User: One arginine of my target, a bacterial DNA-binding response regulator, is ringed by three acidic side chains of a minibinder.

The target is: MRLLIADDHDLLRDALRSHFEREAPGTFVQGVGTVSEALKVLDDGQPFDILLLDLRMPGMNGLNGLVRLRERYPSLKIALMSGEAKNEDIRLAMAHGAVGFLPKTLPGTVLLQAVQRMAAGETFMPDNLPESAMATDGNALNSTFTRREREVLDFLLKGQSNKEIARALDLEEVTVKLHIRGLCRKLGAKNRTQAAMRAVELGLAR

The starting binder is: SEAEHAKELVDLAFSLVAELRAKGASLEDMYETVKVSLLFKAGRQAGLSDAVLAEEPTPEEDRIFDRIESFVKNLVLFFGNQ

Folding the sequences together gives this model.
């Protein structure tokens, strides 16, 4: 099987390649980061059985990337990948000639099987997006702050030092600093003082 | 090399997810643990000490954070429940 993966996450492309090559020996995997790069590889004449196309990638502009690829390569099998799929996105992708839709919450073994079946000419739809199961786990990872980040934020808002926070949470001080740096990023703040101000403004103080 | 650094990050991530899954960790705990470990490793690959990475932001450090956080979120969603 020859697989093209189009996703702007370089480490994710490498992880998926490693997974497919390990679990399906003899599979050729090539990765690209944009729709334009995918078109260049295909224009070079290399054969692929299927393209896995990330829904959120530079050059996609919703489903326009799919439309461009389908117009230029009508025989290419294309499956979309997404971490946040709505039934409308799935319906529109299939209407535009996608052979399947792959939630990024699929177990890796299910993902491999789905890709192999679509490369062989089958259509794959998630029969049941396990809405409650995926939404629960996905919501936890999609929330603004994790439990640990919230704990660090609460101590920061109480004016505790990094050393005090480290003792309270049984962490290394450098790990507390890393969490505070992450909080600053999520709050759009330059430093912990601005992060505290932003958190109060957003109603996150307790 | 850059390819070797990327492979080290991917290998570490798979190893941590497998270990944490075997221990029954939640996806949130996997995300936190894998993220912290990969941030420090990616920082060291870029020539940054753990202390420097944890302190003042630079555009380079912000790119490291963006790259690692996005990767770990997707990785844990794909492979955390196996």
């Amino acid at each position: 099987m020859r697989l093209l993966i189009a996703d702007d996450h370089d480490l994710l492309r490498d992880a998926l390649r490693s997974h497919f090559e390990r679990e399906a020996p003899g599979t050729f995997v090539q990765g690209v980061g944009t729709v334009s790069e995918a078109l260049k590889v295909l224009d070079d004449g290399q054969p692929f059985d299927i393209l896995l196309l990330d829904l959120r990638m530079p050059g996609m502009n919703g489903l326009n990337g799919l439309v461009r690829l389908r117009e230029r390569y009508p025989s290419l099998k294309i499956a979309l990948m997404s971490g946040e799929a709505k039934n409308e996105d799935i319906r529109l992708a299939m209407a535009h000639g996608a052979v399947g839709f792959l939630p990024k919450t699929l177990p890796g073994t299910v993902l491999l099987q789905a890709v192999q079946r679509m490369a062989a000419g089958e259509t794959f739809m998630p029969d049941n997006l396990p809405e409650s199961a995926m939404a629960t786990d996905g919501n936890a990872l999609n929330s603004t702050f994790t439990r640990r980040e919230r704990e660090v934020l609460d101590f920061l808002l109480k004016g505790q030092s990094n050393k005090e926070i480290a003792r309270a949470l049984d962490l290394e001080e450098v790990t507390v600093k890393l969490h505070i740096r992450g909080l600053c990023r999520k709050l759009g703040a330059k430093n912990r003082t601005q992060a505290a101000m932003r958190a109060v403004e957003l109603g996150l103080a307790r | 090399s850059e390819a070797e650094h990327a492979k080290e990050l991917v290998d570490l991530a798979f190893s941590l997810v497998a270990e944490l899954r075997a221990k029954g960790a939640s996806l949130e705990d996997m995300y936190e643990t894998v993220k912290v470990s990969l941030l420090f490793k990616a920082g060291r690959q870029a020539g940054l000490s753990d202390a420097v990475l944890a302190e003042e932001p630079t555009p380079e450090e912000d790119r490291i954070f963006d790259r690692i956080e996005s990767f770990v979120k997707n990785l844990v969603l794909f492979f955390g429940n196996q």

How do they meet?

Advisor: That arginine is target R185, paired with binder D62, D66 and E69. The binder covers the neighbouring patch around target L178 and a second around target L11 and A15. Every structure and binding effect here is computed, not measured.

User: Binder A51, in helix 3, only grazes target V174. After A to L at position 51, does binding go down?

Advisor: No, it is predicted to stay level. The leucine finds no lasting partner, which probably explains why it adds nothing. The starting design stays.

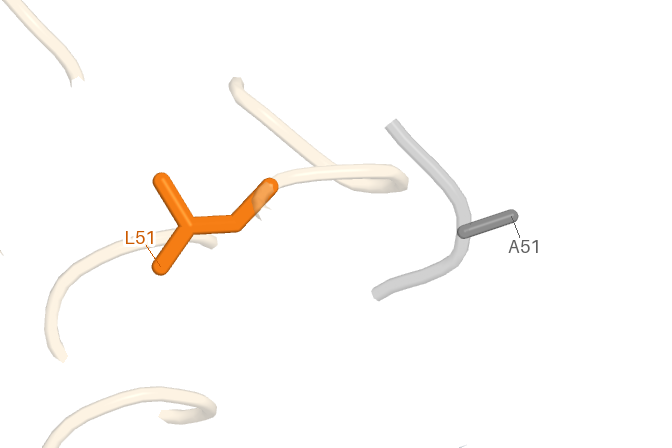
A to L at position 51, old binder overlaid on the new pose, with the old side chain gray and the new orange; target residues, otherwise blue, are too distant to appear. Only one of the repeated predictions is pictured each time, with dashes for its possible hydrogen bonds; the discussion ignores those that don't recur across predictions.

User: Binder E32 hydrogen-bonds to target T146 and lies against R148, while binder E69 pairs with target R185. With E to N at position 32 and E to Y at position 69, is the design stronger or weaker?

Advisor: Far weaker, by prediction, so both are dropped. No reliable pose emerges. Losing those polar contacts may be responsible, but neither substitution can be singled out.

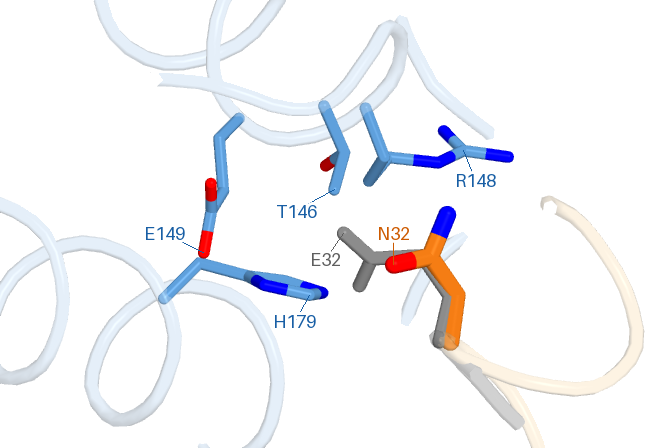
E to N at position 32, overlaid on the earlier pose, with target T146, R148, E149 and H179.

User: Binder A6, in helix 1, scarcely reaches target L11 and D14. Does A to R at position 6 weaken binding?

Advisor: No, it strengthens predicted binding and is carried forward. The arginine rests against target D10 and L11 and forms a salt bridge with D14. A long, positive side chain seems to suit this acidic edge.

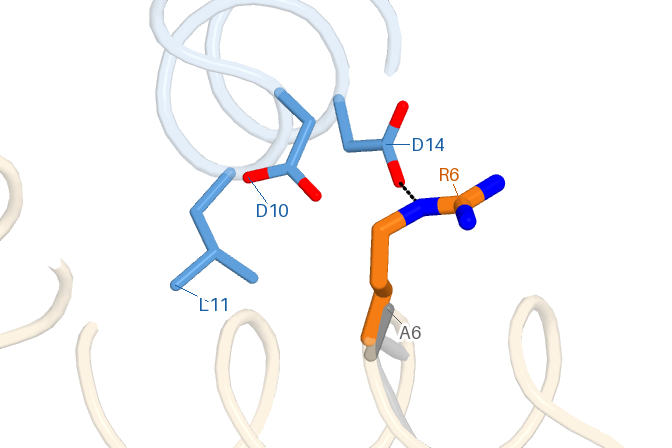
A to R at position 6, with target D10, L11 and D14.

User: Binder F79, in helix 4, sits against target H19 and G108. After F to H at position 79, does binding fall?

Advisor: Yes, predicted binding falls sharply, so F79 stays. The histidine holds no steady contact, and binder F78 loses target L111. This spot apparently needs a more hydrophobic ring.

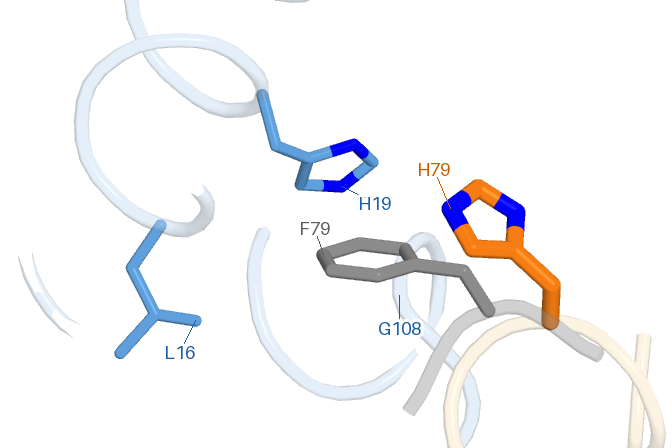
F to H at position 79, with target L16, H19 and G108.

User: In helix 4, E61 brushes target R181, and F65 covers target L178, R181 and R185. Is a design with E to T at position 61 and F to W at position 65 stronger or weaker than the best design so far?

Advisor: Stronger in the prediction, and both are kept. The threonine hydrogen-bonds to target R181, as does the backbone of binder E56, and the broader tryptophan also reaches target G182. Either substitution could account for the gain.

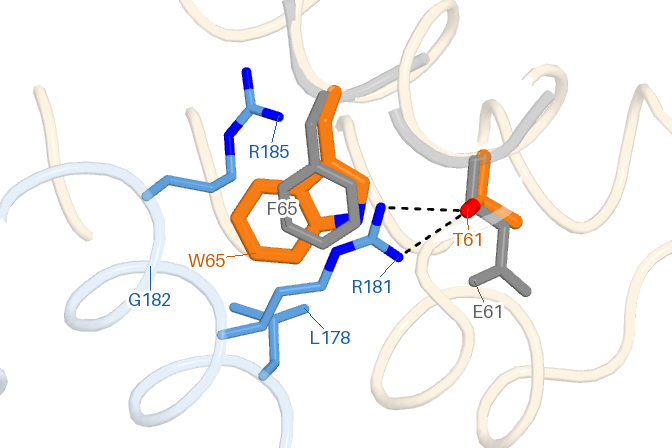
F to W at position 65 and E to T at position 61, with target L178, R181, G182 and R185.

User: Binder E32 hydrogen-bonds to target T146 and the R148 backbone, and binder D62 bridges target R181 and R185. Do E to M at position 32 and D to G at position 62 weaken binding?

Advisor: No, computed binding looks unaffected, and neither is kept. The methionine lies against target T146 and E149, while the glycine gives up both salt bridges. The contacts don't explain why this costs so little.

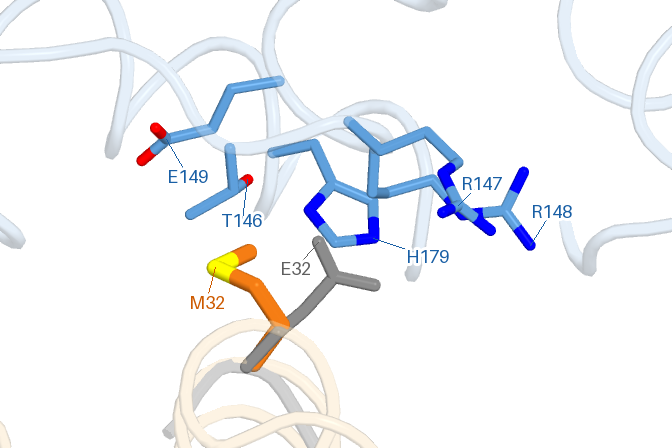
E to M at position 32, with target T146, R147, R148, E149 and H179.

User: Binder L9 touches target L11, and binder F40, in helix 2, covers target V174 and L178. After L to Y at position 9 and F to S at position 40, does binding go down?

Advisor: Yes, it is predicted to drop steeply, so both are discarded. The tyrosine still meets target L11, but the serine hardly reaches V174 or L178. Uncovering that hydrophobic patch is a plausible cause, though the tyrosine may contribute.

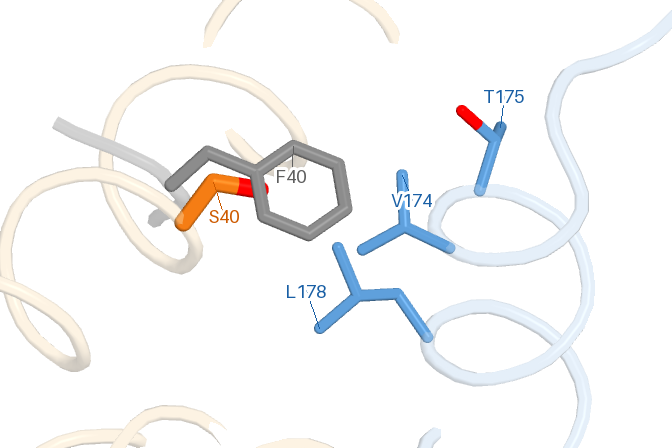
F to S at position 40, with target V174, T175 and L178.

User: At that same contact with target L11, does L to F at position 9 alone make a stronger or weaker binder?

Advisor: A weaker one, as modelled, so L9 stays. The phenylalanine still touches target L11, so the contacts give no clear reason. Perhaps a rigid ring fits less well than leucine.

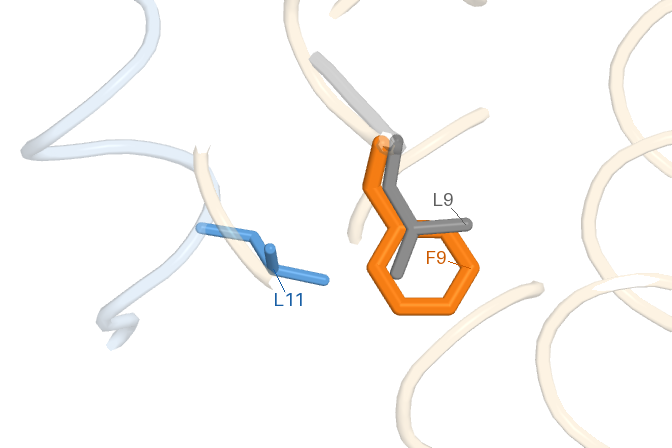
L to F at position 9, with target L11.

User: Binder E55, in helix 3, forms a salt bridge with target K177. Does E to Q at position 55 weaken binding?

Advisor: No, predicted binding looks unaffected, and E55 remains. The glutamine lies along target K177 and hydrogen-bonds to it, which may replace the charge pair.

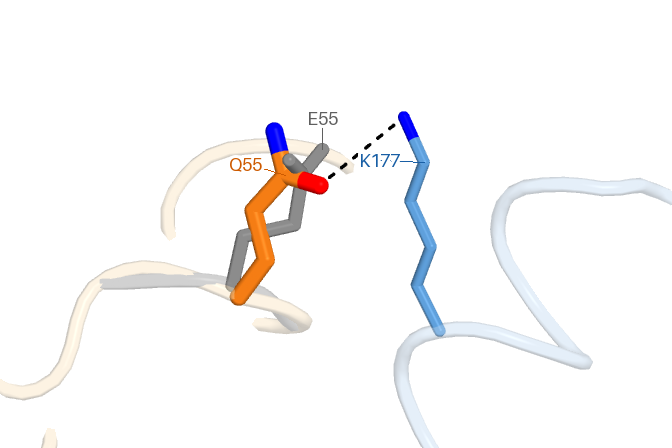
E to Q at position 55, with target K177.

User: Binder V36 skims target T175, L178 and H179, near where binder F40 covers V174 and L178. After V to H at position 36 and F to V at position 40, does binding decline?

Advisor: Yes, computed binding declines, and neither is kept. The histidine meets target L178, but the new valine has no stable contact, and helix 3 changes some partners. Losing the large ring may matter, though its effect isn't isolated.

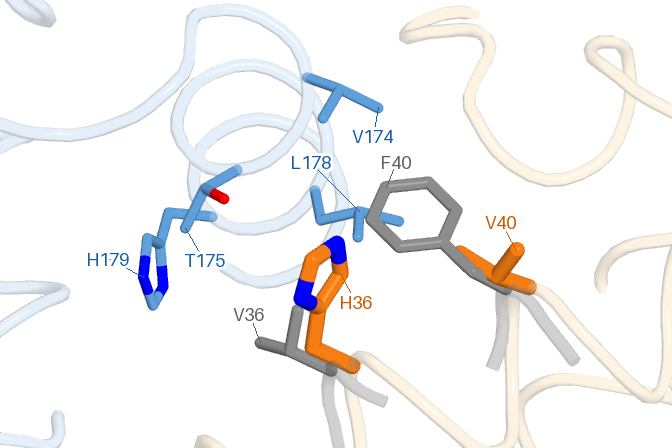
V to H at position 36 and F to V at position 40, with target V174, T175, L178 and H179.

User: Binder E28 touches target T146 and hydrogen-bonds to the R147 backbone. With E to T at position 28, is the design stronger or weaker?

Advisor: Neither, it is predicted to be on par, so E28 stays. The threonine keeps target T146 without the hydrogen bond, suggesting that bond contributes little.

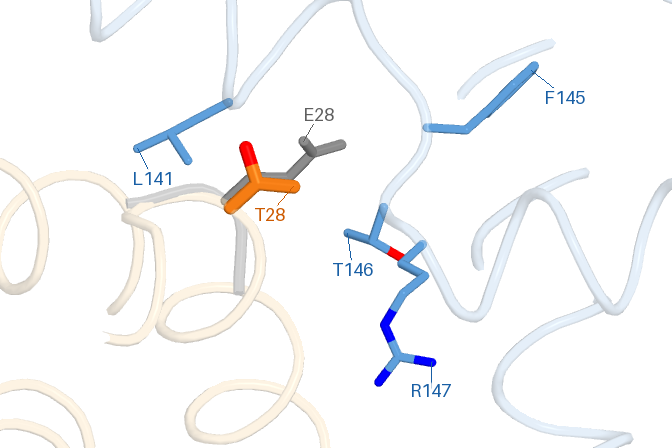
E to T at position 28, with target L141, F145, T146 and R147.

User: Binder F78 nestles among target L12, L16, K104 and L111. Does F to M at position 78 weaken binding?

Advisor: No, it strengthens modelled binding, giving the best design so far. The methionine keeps target L16 and the backbone hydrogen bond with G108. A flexible side chain may fit more comfortably, but the contacts alone don't explain the gain.

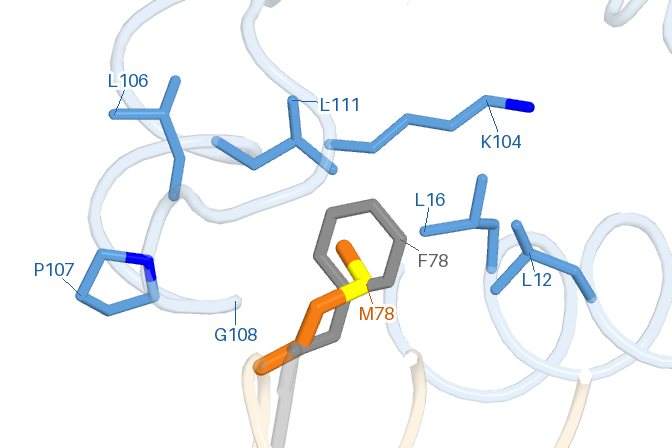
F to M at position 78, with target L12, L16, K104, G108 and L111.

User: Binder F14, in helix 1, rests on target A15. After F to W at position 14, does binding go down?

Advisor: No, it is expected to stay level, and F14 remains. The larger ring also reaches target H19, apparently without benefit.

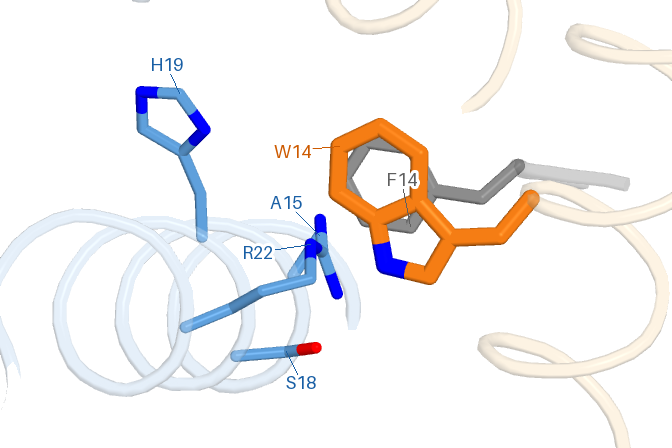
F to W at position 14, with target A15, S18, H19 and R22.

User: Binder R67 pairs with target D10 and leans on L11. Does R to K at position 67 give a stronger or weaker design?

Advisor: Neither, the prediction puts them about level, so R67 stays. The lysine keeps both contacts, so either long, positive side chain seems to serve.

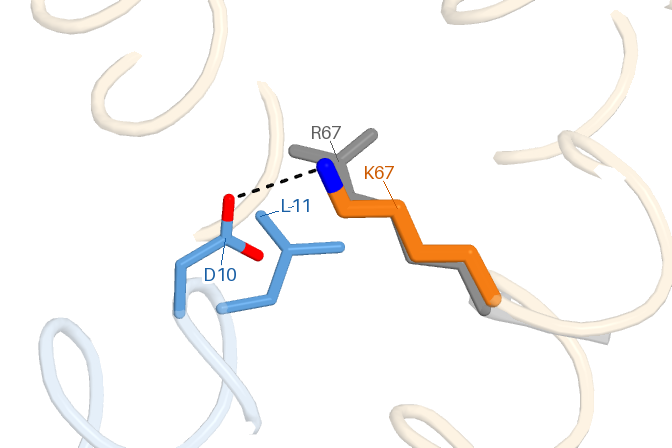
R to K at position 67, with target D10 and L11.

User: Returning to binder E55 and its salt bridge with target K177, does E to D at position 55 weaken binding?

Advisor: No, computed binding looks unchanged, and E55 is retained. The shorter aspartate touches target K177 without the bridge, so that charge pair appears dispensable.

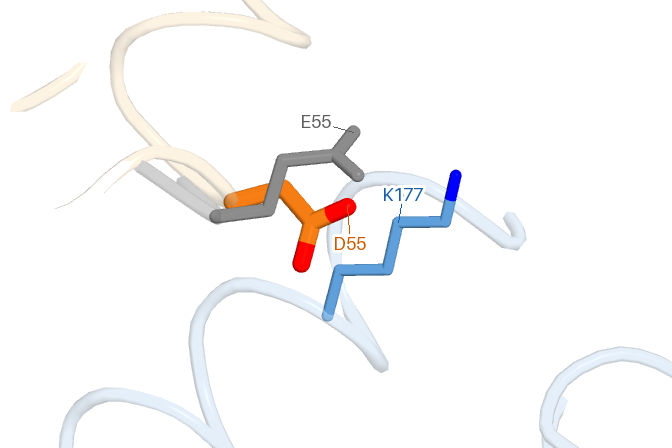
E to D at position 55, with target K177.

User: Binder W65 covers target L178, R181, G182 and R185. After W to F at position 65, does binding drop?

Advisor: No, it is predicted to hold level, and W65 stays. Of those four partners, the phenylalanine loses only G182. This suggests that binder T61 supplied much of the earlier joint gain, although position 78 has changed since.

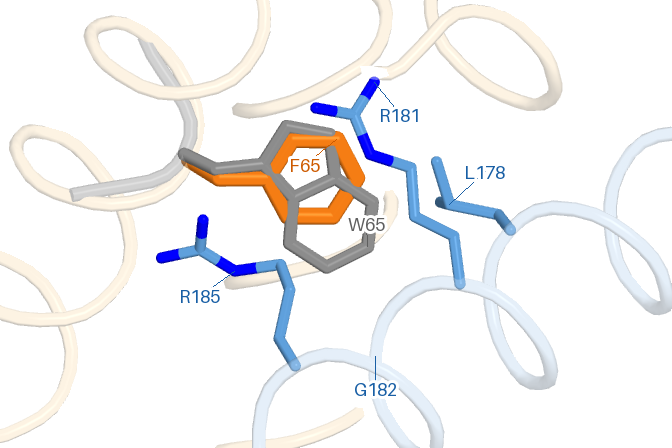
W to F at position 65, with target L178, R181, G182 and R185.

User: Which design is best overall?

Advisor: The one combining A to R at position 6, E to T at position 61, F to W at position 65 and F to M at position 78. It is predicted to bind far better than the start, with a confidently modelled interface.

Its sequence is: SEAEHRKELVDLAFSLVAELRAKGASLEDMYETVKVSLLFKAGRQAGLSDAVLAEEPTPETDRIWDRIESFVKNLVLMFGNQ

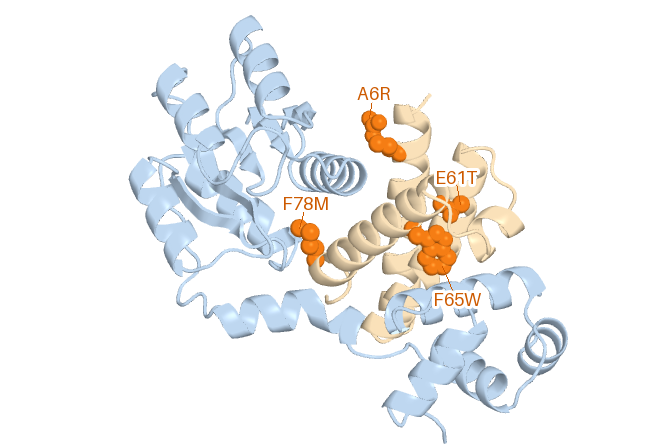
The final complex, with the target pale blue, the binder pale orange and side chains that differ from the start as orange spheres.

User: What does this target want from a binder?

Advisor: The predictions favor hydrophobic cover on two patches, with complementary polar groups at their edges. Around target L11, they favor leucine at binder position 9 and positive side chains at 6 and 67, facing target D14 and D10. Nearby, they favor methionine at 78 against target L16 and phenylalanine at 79 against target H19 and G108.

Around target L178, they favor phenylalanine or tryptophan at binder position 65, probably phenylalanine at 40, and threonine at 61 to hydrogen-bond with target R181. The best design keeps three acids around target R185, though their individual worth is unresolved. Binder positions 14, 28, 51 and 55 tolerate the substitutions tried.

The predictions disfavor histidine at 79, an aromatic ring at 9, and asparagine at 32 combined with tyrosine at 69. Small side chains at 40 also look risky, although they appear only alongside other substitutions.